# A minibinder against a MerR family regulator

The target was a MerR family transcriptional regulator from Dysosmobacter, possibly a single domain of the protein.

Target sequence: MTDEVMTLHELCDAFGISRRTVQGYEKHGLVRATGRNPRGYLLYDLQMQTVIQKVHQFQKFGFQVKEIGTLMMLSKPELRERLAAQRIILEQRGVELDEQLALLTEMIEQLG

Its site combined a helical face with a neighbouring patch of strand and loop, both rich in basic side chains. A 75-residue minibinder lay against it.

Starting binder sequence: MTPEEREEFEKADAFYRRDAADVKATGTIEDVEDFIEDLESGLAYFEEHGPEPPAEVDRELIAILKARLAELRAQ

In silico complex, binder last:
């Protein structure tokens, strides 16, 4: 069984990640296909699959692809600090979003 | 080819068709160029190292994307 190796379309389907997203990761040097199967499809071993999932998770936390390479190089204490800082940023964005929704809701009601 | 190989090719073809439709509809020039390059490099690898499975979908998608690229560049 070849559970440790996936083609690009297999990993995209399994992880819910688009091909364009993975291609962007490769262009930024964050991941690299392990090889190709005889059909020419890119293959990703377990290590690269893990990297892709981690990079995608950092994007979901709001990090830009260009900064994720730095995050991957940090020690555990350094990464913890950067993630804690990002949490504060996300919390502030949540407050701002709630304020925007409240203002929008008020305008909608005024027009009703 | 085995039934398992045929199923794999069909899944890959469906995946790339969906992605090509998305890139054609919403992609920048760079997005389209990058996808063409990926498909062409895969075909080049296949011609060098692989047996002869059908590559008709890859060639079809490359033609579609090249036509879209020409449209975008003319704008």
């Amino acid at each position: 069984m070849t559970d440790e190796v996936m083609t690009l379309h297999e990993l995209c389907d399994a992880f819910g990640i688009s091909r364009r997203t993975v291609q962007g990761y490769e262009k930024h040097g964050l991941v690299r296909a392990t090889g190709r199967n005889p059909r020419g499809y890119l293959l990703y071993d377990l290590q690269m699959q893990t990297v892709i999932q981690k990079v995608h998770q950092f994007q979901k936390f709001g990090f830009q692809v260009k900064e994720i390479g730095t995050l991957m190089m940090l020690s555990k204490p350094e990464l913890r600090e950067r993630l804690a800082a990002q949490r504060i940023i996300l919390e502030q964005r949540g407050v701002e979003l709630d304020e925007q929704l409240a203002l929008l809701t008020e305008m909608i009601e005024q027009l009703g | 080819m085995t039934p398992e190989e045929r199923e794999e090719f069909e899944k890959a073809d469906a995946f790339y068709r969906r992605d090509a439709a998305d890139v054609k509809a919403t992609g920048t020039i760079e997005d389209v160029e990058d996808f063409i390059e990926d498909l062409e490099s895969g075909l080049a690898y296949f011609e060098e190292h692989g047996p002869e499975p059908p590559a008709e979908v890859d060639r079809e998608l490359i033609a579609i994307l090249k036509a879209r690229l020409a449209e975008l560049r003319a704008q």

The target's helices presented His9, Arg19, Arg20 and Lys27, while its strands and loop presented Arg36, Arg39 and Tyr41. All structures and effects described here came from computation, not from experiment. Each mutant was made from, and compared with, the working design, the best binder up to that point.

## Aromatic and acidic contacts with the target's helices

The first mutant combined Phe15His, Phe35Trp and Gly42Glu. The binder's Phe15 had packed on target His9, Cys12 and Arg19, Phe35 on Arg19, and Gly42 had grazed Arg36 and Gly40. It was predicted to bind far worse. No reliable pose emerged; disturbing both rings around target Arg19 was one possible cause.

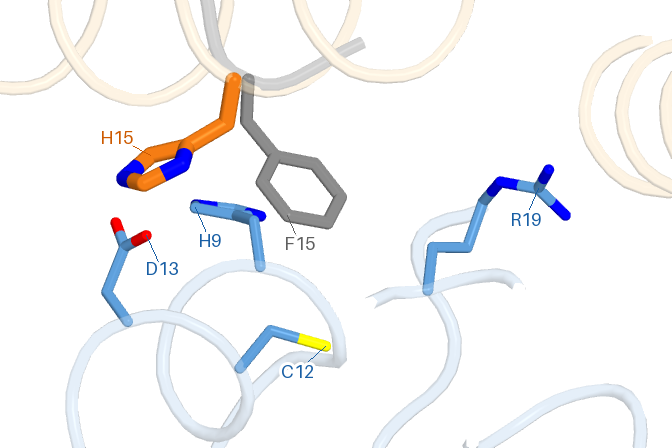
Phe15His overlaid on the earlier pose near target His9, Cys12 and Arg19, with the old side chain gray, the new orange and target residues blue. Here and below, any dashes link polar atoms that lie close in one sampled model; the text follows the consensus of the predictions, so the two can differ.

Lys11Tyr, Asp19Glu and Asp22Gly came next. Lys11 had brushed target His9, while Asp19 and Asp22 had formed salt bridges with target Arg19 and Arg20, respectively. Predicted affinity decreased sharply, and the binder's placement became uncertain. Glycine removed a charge and tends to loosen helices, which may have contributed.

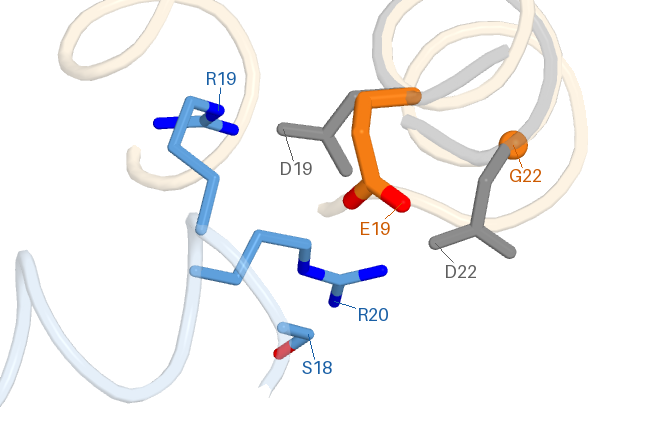
Asp19Glu and Asp22Gly overlaid on the earlier pose beside target Arg19 and Arg20.

Glu8Tyr, Asp31Ile and Ser41His replaced a hydrogen bond partner of target His9, a salt bridge partner of Arg20 and a hydrogen bond partner of Arg36, respectively. The modelled interface deteriorated. With no dependable pose, the loss of polar pairings remained only a plausible explanation.

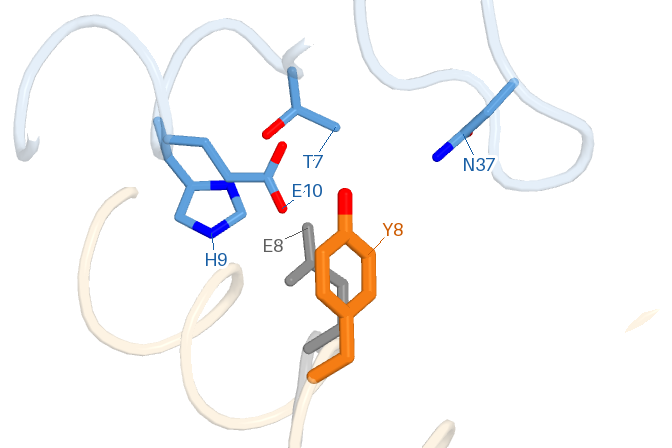
Glu8Tyr near target His9, Glu10 and Asn37.

Another mutant carried Lys11Asp, Asp19Asn and Ala55Gly. Lys11 had lain at the edge of target His9, Asp19 had paired with Arg19, and Ala55 had lacked a lasting contact. The set was predicted to be very harmful and left the pose unresolved. Asparagine kept aspartate's shape without its charge, perhaps part of the cost.

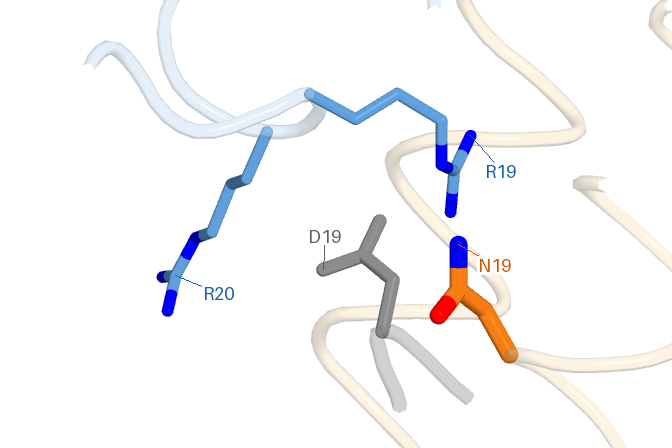
Asp19Asn beside target Arg19 and Arg20.

## Packing around target His9 and Tyr41

Ala12Arg lengthened a small side chain that had packed on target His9 and Tyr41. It was predicted to be harmless, though no gain, and was not retained. Arginine kept both contacts, presumably through its flexible hydrocarbon stem. Elsewhere, binder Glu30 gained packing on target Lys27, and binder Arg18 lost its salt bridge to target Asp13.

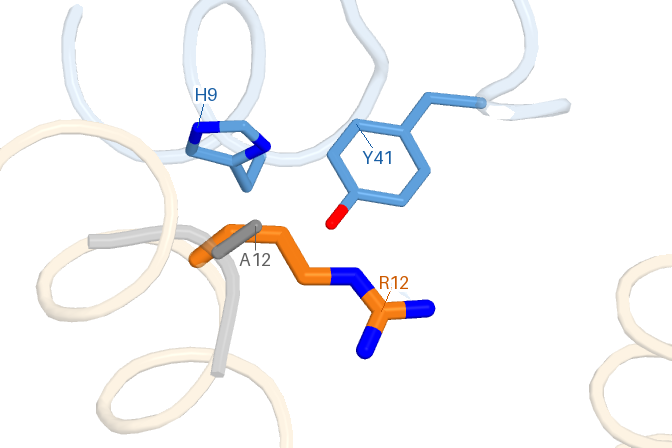
Ala12Arg against target His9 and Tyr41.

Phe15Gln alone replaced the ring lying on target His9, Cys12 and Arg19. This mutant was predicted to bind worse and could not be placed with confidence. A flexible polar amide probably could not reproduce the broad, nonpolar face of phenylalanine.

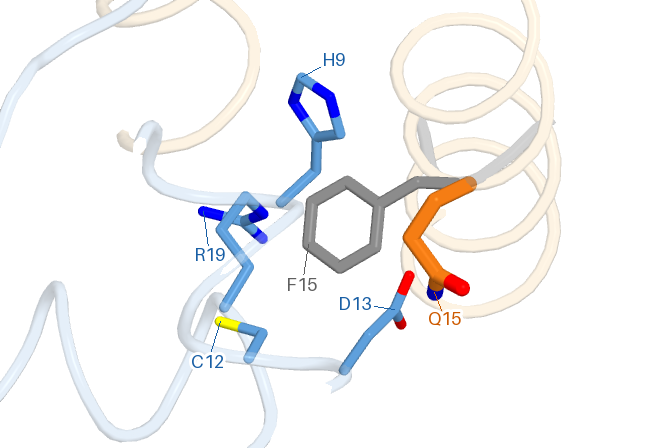
Phe15Gln overlaid on the earlier pose near target His9, Cys12 and Arg19.

Ala12Phe was joined by Leu43Val and Ala55Glu. Only Ala12 had touched the target steadily, at His9 and Tyr41. The combination was expected to reduce affinity, and its pose was doubtful. Since arginine had fitted at position 12, size alone was a poor explanation; the rigid ring or either companion substitution could have been responsible.

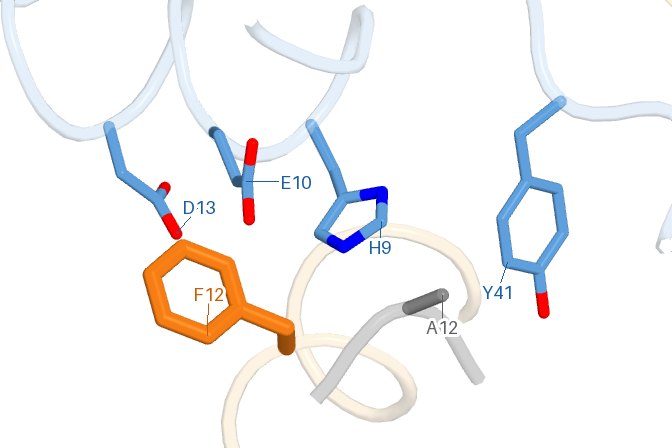
Ala12Phe overlaid on the earlier pose near target His9 and Tyr41.

Phe9Ala, Asp22Tyr and Pro54Phe altered both regions. Phe9 had rested on target Arg39 and Tyr41, Asp22 had paired with Arg20, and Pro54 had skimmed Arg39. The modelled interface deteriorated greatly, without a settled arrangement. Giving up a packing ring and an acid together may have been too costly.

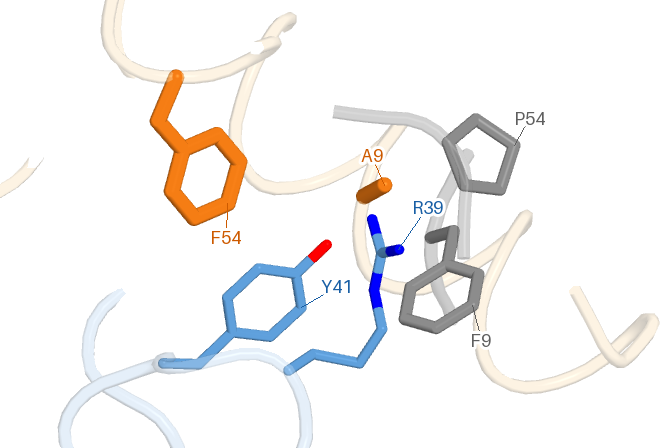
Phe9Ala and Pro54Phe near target Arg39 and Tyr41.

Glu8Tyr, Ala12Arg and Phe35Trp were then combined. Glu8 had hydrogen bonded to target His9, Ala12 had packed on His9 and Tyr41, and Phe35 on Arg19. Predicted affinity decreased steeply, and no trustworthy pose was found. Ala12Arg had been tolerated alone, so suspicion fell on the new rings or on the combination.

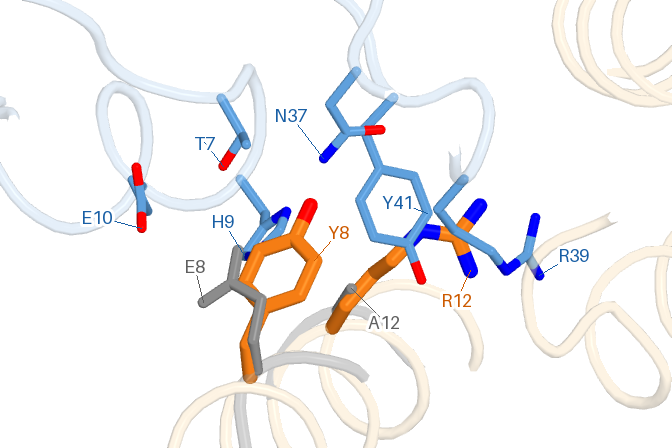
Glu8Tyr and Ala12Arg overlaid on the earlier pose near target His9, Asn37 and Tyr41.

## Target Arg36 and Arg20

Tyr45Phe removed the hydroxyl from a ring packed on target Arg36 and Gly40. Predicted affinity was essentially unchanged, and the working design stayed as it was. Phenylalanine preserved that packing, suggesting that the hydroxyl was dispensable, although binder Ser41 lost its hydrogen bond to target Arg36.

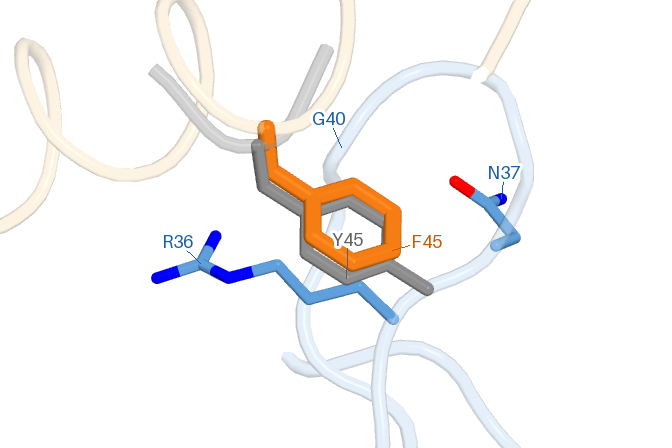
Tyr45Phe against target Arg36 and Gly40.

Lys11Tyr, Thr26Val and Asp31Leu followed. Lys11 had been marginal to target His9, whereas Thr26 had hydrogen bonded to Arg20 and Asp31 had formed a salt bridge with it. The mutant was predicted to bind much worse, with an ill-defined pose. Valine and leucine could not satisfy a guanidinium group, a likely but untested cause.

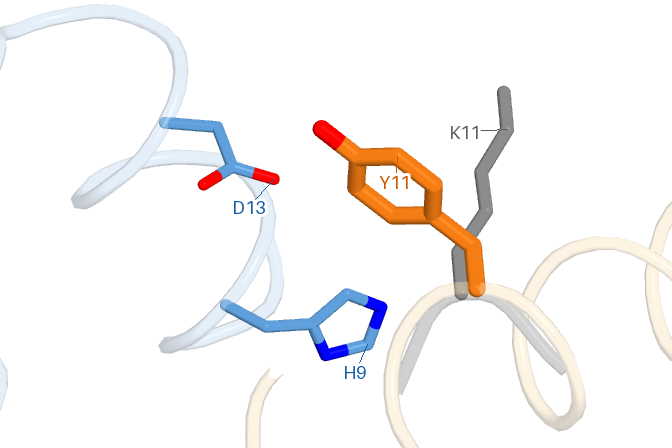
Lys11Tyr overlaid on the earlier pose near target His9 and Asp13.

Tyr45Asp exchanged the ring on target Arg36 and Gly40 for a short acid. It was predicted to be harmful, and yielded no convincing pose. Together with the phenylalanine result, this implied that the position needed packing surface more than a charge opposite to the arginine's.

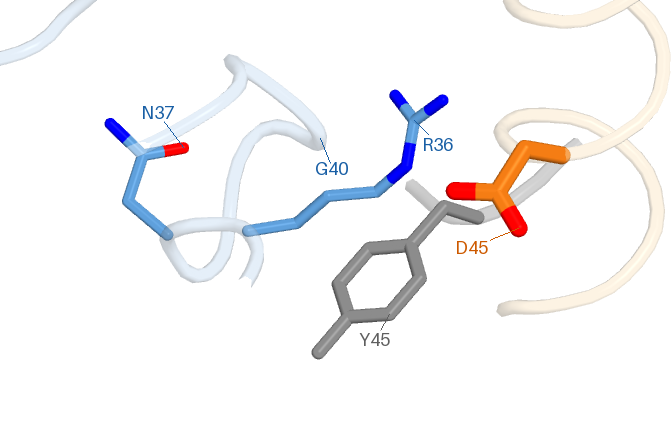
Tyr45Asp near target Arg36 and Gly40.

## Between the target's helices and its loop

Asp38Ala shortened a side chain that had made only glancing contact with target Leu8, Arg19, Gln23, Arg36 and Leu42. Predicted affinity increased greatly, and the mutant became the working design. Alanine merely brushed Gln23, and binder Tyr16 lost its packing on target Arg19, so new contacts did not explain the gain. The aspartate had probably been shielded from water without a steady salt bridge in compensation. Alanine also favors helices.

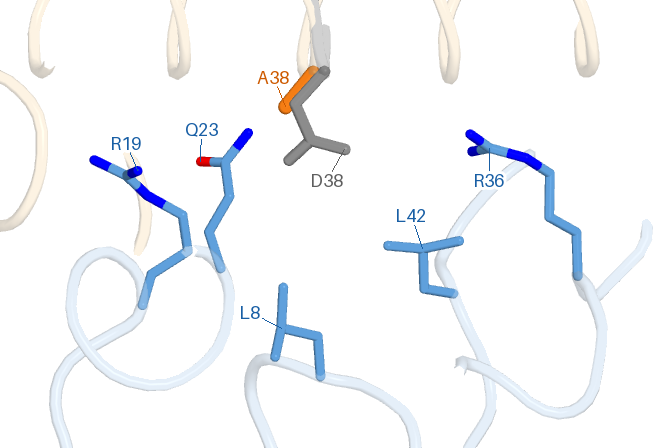
Asp38Ala among target Leu8, Arg19, Gln23, Arg36 and Leu42.

Glu5Asp, Gly42Asn and Pro51Leu were added to that design. Glu5 and Pro51 had made no lasting contact, and Gly42 had lightly touched target Arg36, Arg39 and Gly40. The modelled interface improved, and all three were carried forward. Asp5 formed a salt bridge with target Arg39, Leu51 packed on the same arginine, and Asn42 hydrogen bonded to Arg36. Binder Glu8 moved its hydrogen bond from target His9 to Asn37, while binder Phe9 lost its packing on Arg39 and Tyr41. Fuller engagement of the loop region probably helped, though no substitution could be credited alone.

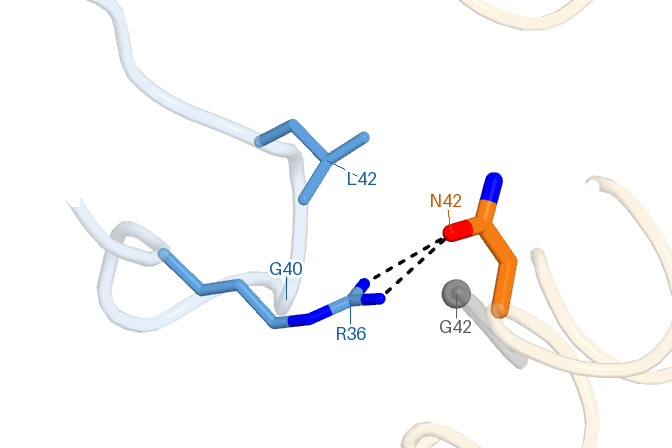
Gly42Asn near target Arg36, Gly40 and Leu42.

## Rings on target Arg19 and contacts along the loop

Tyr16Glu, Thr28Asn and Tyr45Phe were tried on the new working design. Tyr16 was again packed on target Arg19, Thr28 had no steady partner, and Tyr45 lay on Arg36 and Gly40. The set was expected to reduce affinity considerably. Glu16 formed a salt bridge with Arg19, Asn28 stayed unengaged and Phe45 kept its packing, but binder Pro54 lost contact with target Tyr41. As Tyr45Phe had earlier been neutral, trading the ring at position 16 for a charge was a reasonable suspect.

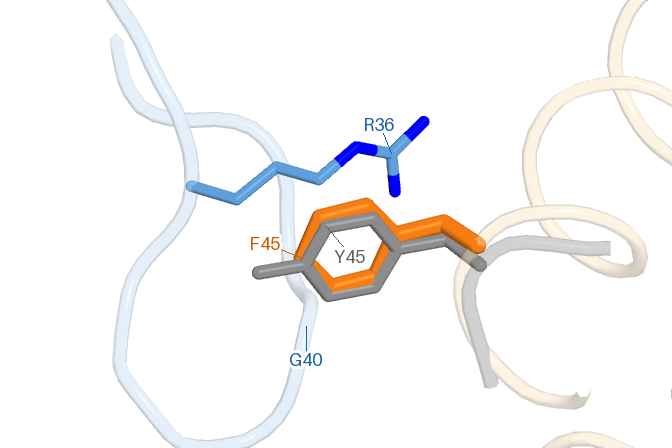
Tyr45Phe beside target Arg36 and Gly40.

Phe15Tyr, Tyr16Phe and Arg18Glu moved a hydroxyl between neighbouring rings and reversed a charge. Phe15 had covered target Leu8, His9, Cys12 and Arg19, Tyr16 had packed on Arg19, and Arg18 by then had no stable partner. This mutant was predicted to bind far worse. Tyr15 hydrogen bonded to the backbone of target Arg19 but left Leu8, Phe16 shifted to His9, and Glu18 remained unpaired. Binder Asp22 lost its backbone hydrogen bond with target Arg20, and Pro54 its packing on Tyr41. The new bond apparently did not repay the rearrangement.

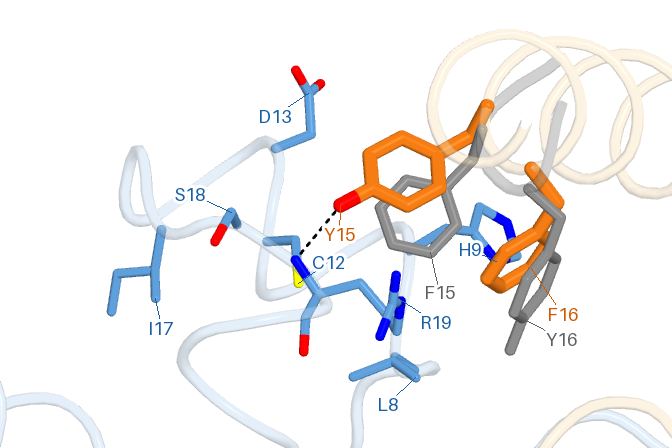
Phe15Tyr and Tyr16Phe near target Leu8, His9, Cys12 and Arg19.

Glu8Ile, Tyr45Ser and Leu51His changed the residues facing the loop. Glu8 had hydrogen bonded to target Asn37 and packed on Arg39 and Tyr41, Tyr45 had covered Arg36 and Gly40, and Leu51 had rested on Arg39. Predicted affinity decreased markedly, and the pose became unreliable. Losing the ring at position 45 probably contributed, as it seemed to with aspartate.

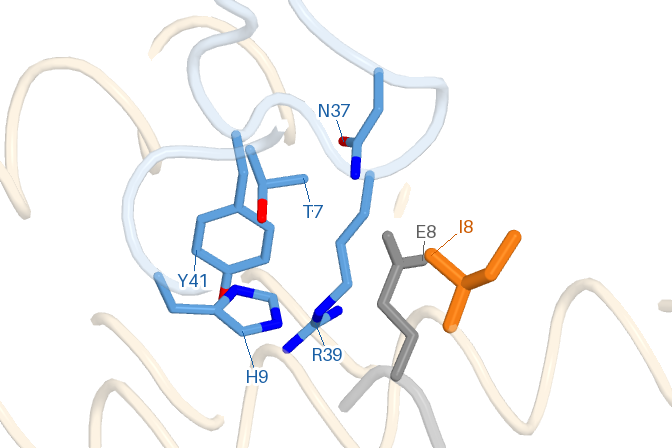
Glu8Ile near target Asn37, Arg39 and Tyr41.

## The interface as a whole

The best design carried Glu5Asp, Asp38Ala, Gly42Asn and Pro51Leu. It had a confidently modelled interface and was predicted to bind far better than the starting binder.

Final binder sequence: MTPEDREEFEKADAFYRRDAADVKATGTIEDVEDFIEALESNLAYFEEHGLEPPAEVDRELIAILKARLAELRAQ

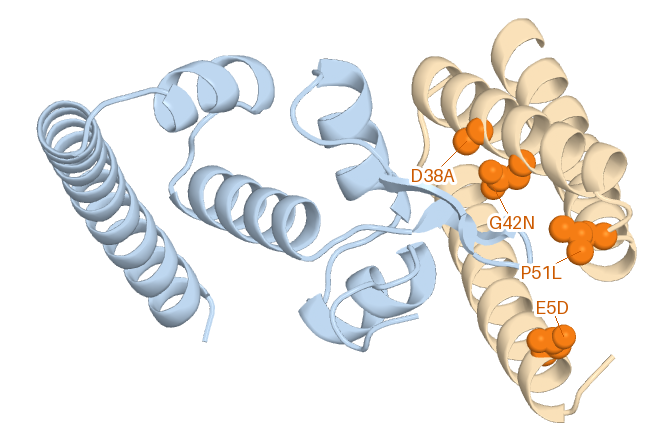
The final complex, with the target pale blue, the binder pale orange and side chains differing from the start as orange spheres.

The predictions favored a binder that met this target's arginines with both packing surface and polar partners. Binder Phe15, Tyr16 and Phe35 supplied rings around target Arg19, and either tyrosine or phenylalanine at position 45 covered Arg36 and Gly40. Binder Asp19 paired with target Arg19, Asp22 and Asp31 with Arg20, and Glu30 and Asp34 with Lys27, although these acids were never tested singly. Along the loop, the models favored Asp5, Asn42 and Leu51 as a group, with Glu8 reaching target Asn37.

Position 38 was best served by a small, uncharged side chain, while position 12 tolerated alanine or arginine. The changes to avoid were replacing the rings at 15 or 45 with nonaromatic polar groups, stripping target Arg20 of its partners, and placing an acid in the interface where it had no steady salt bridge, however basic the surrounding surface.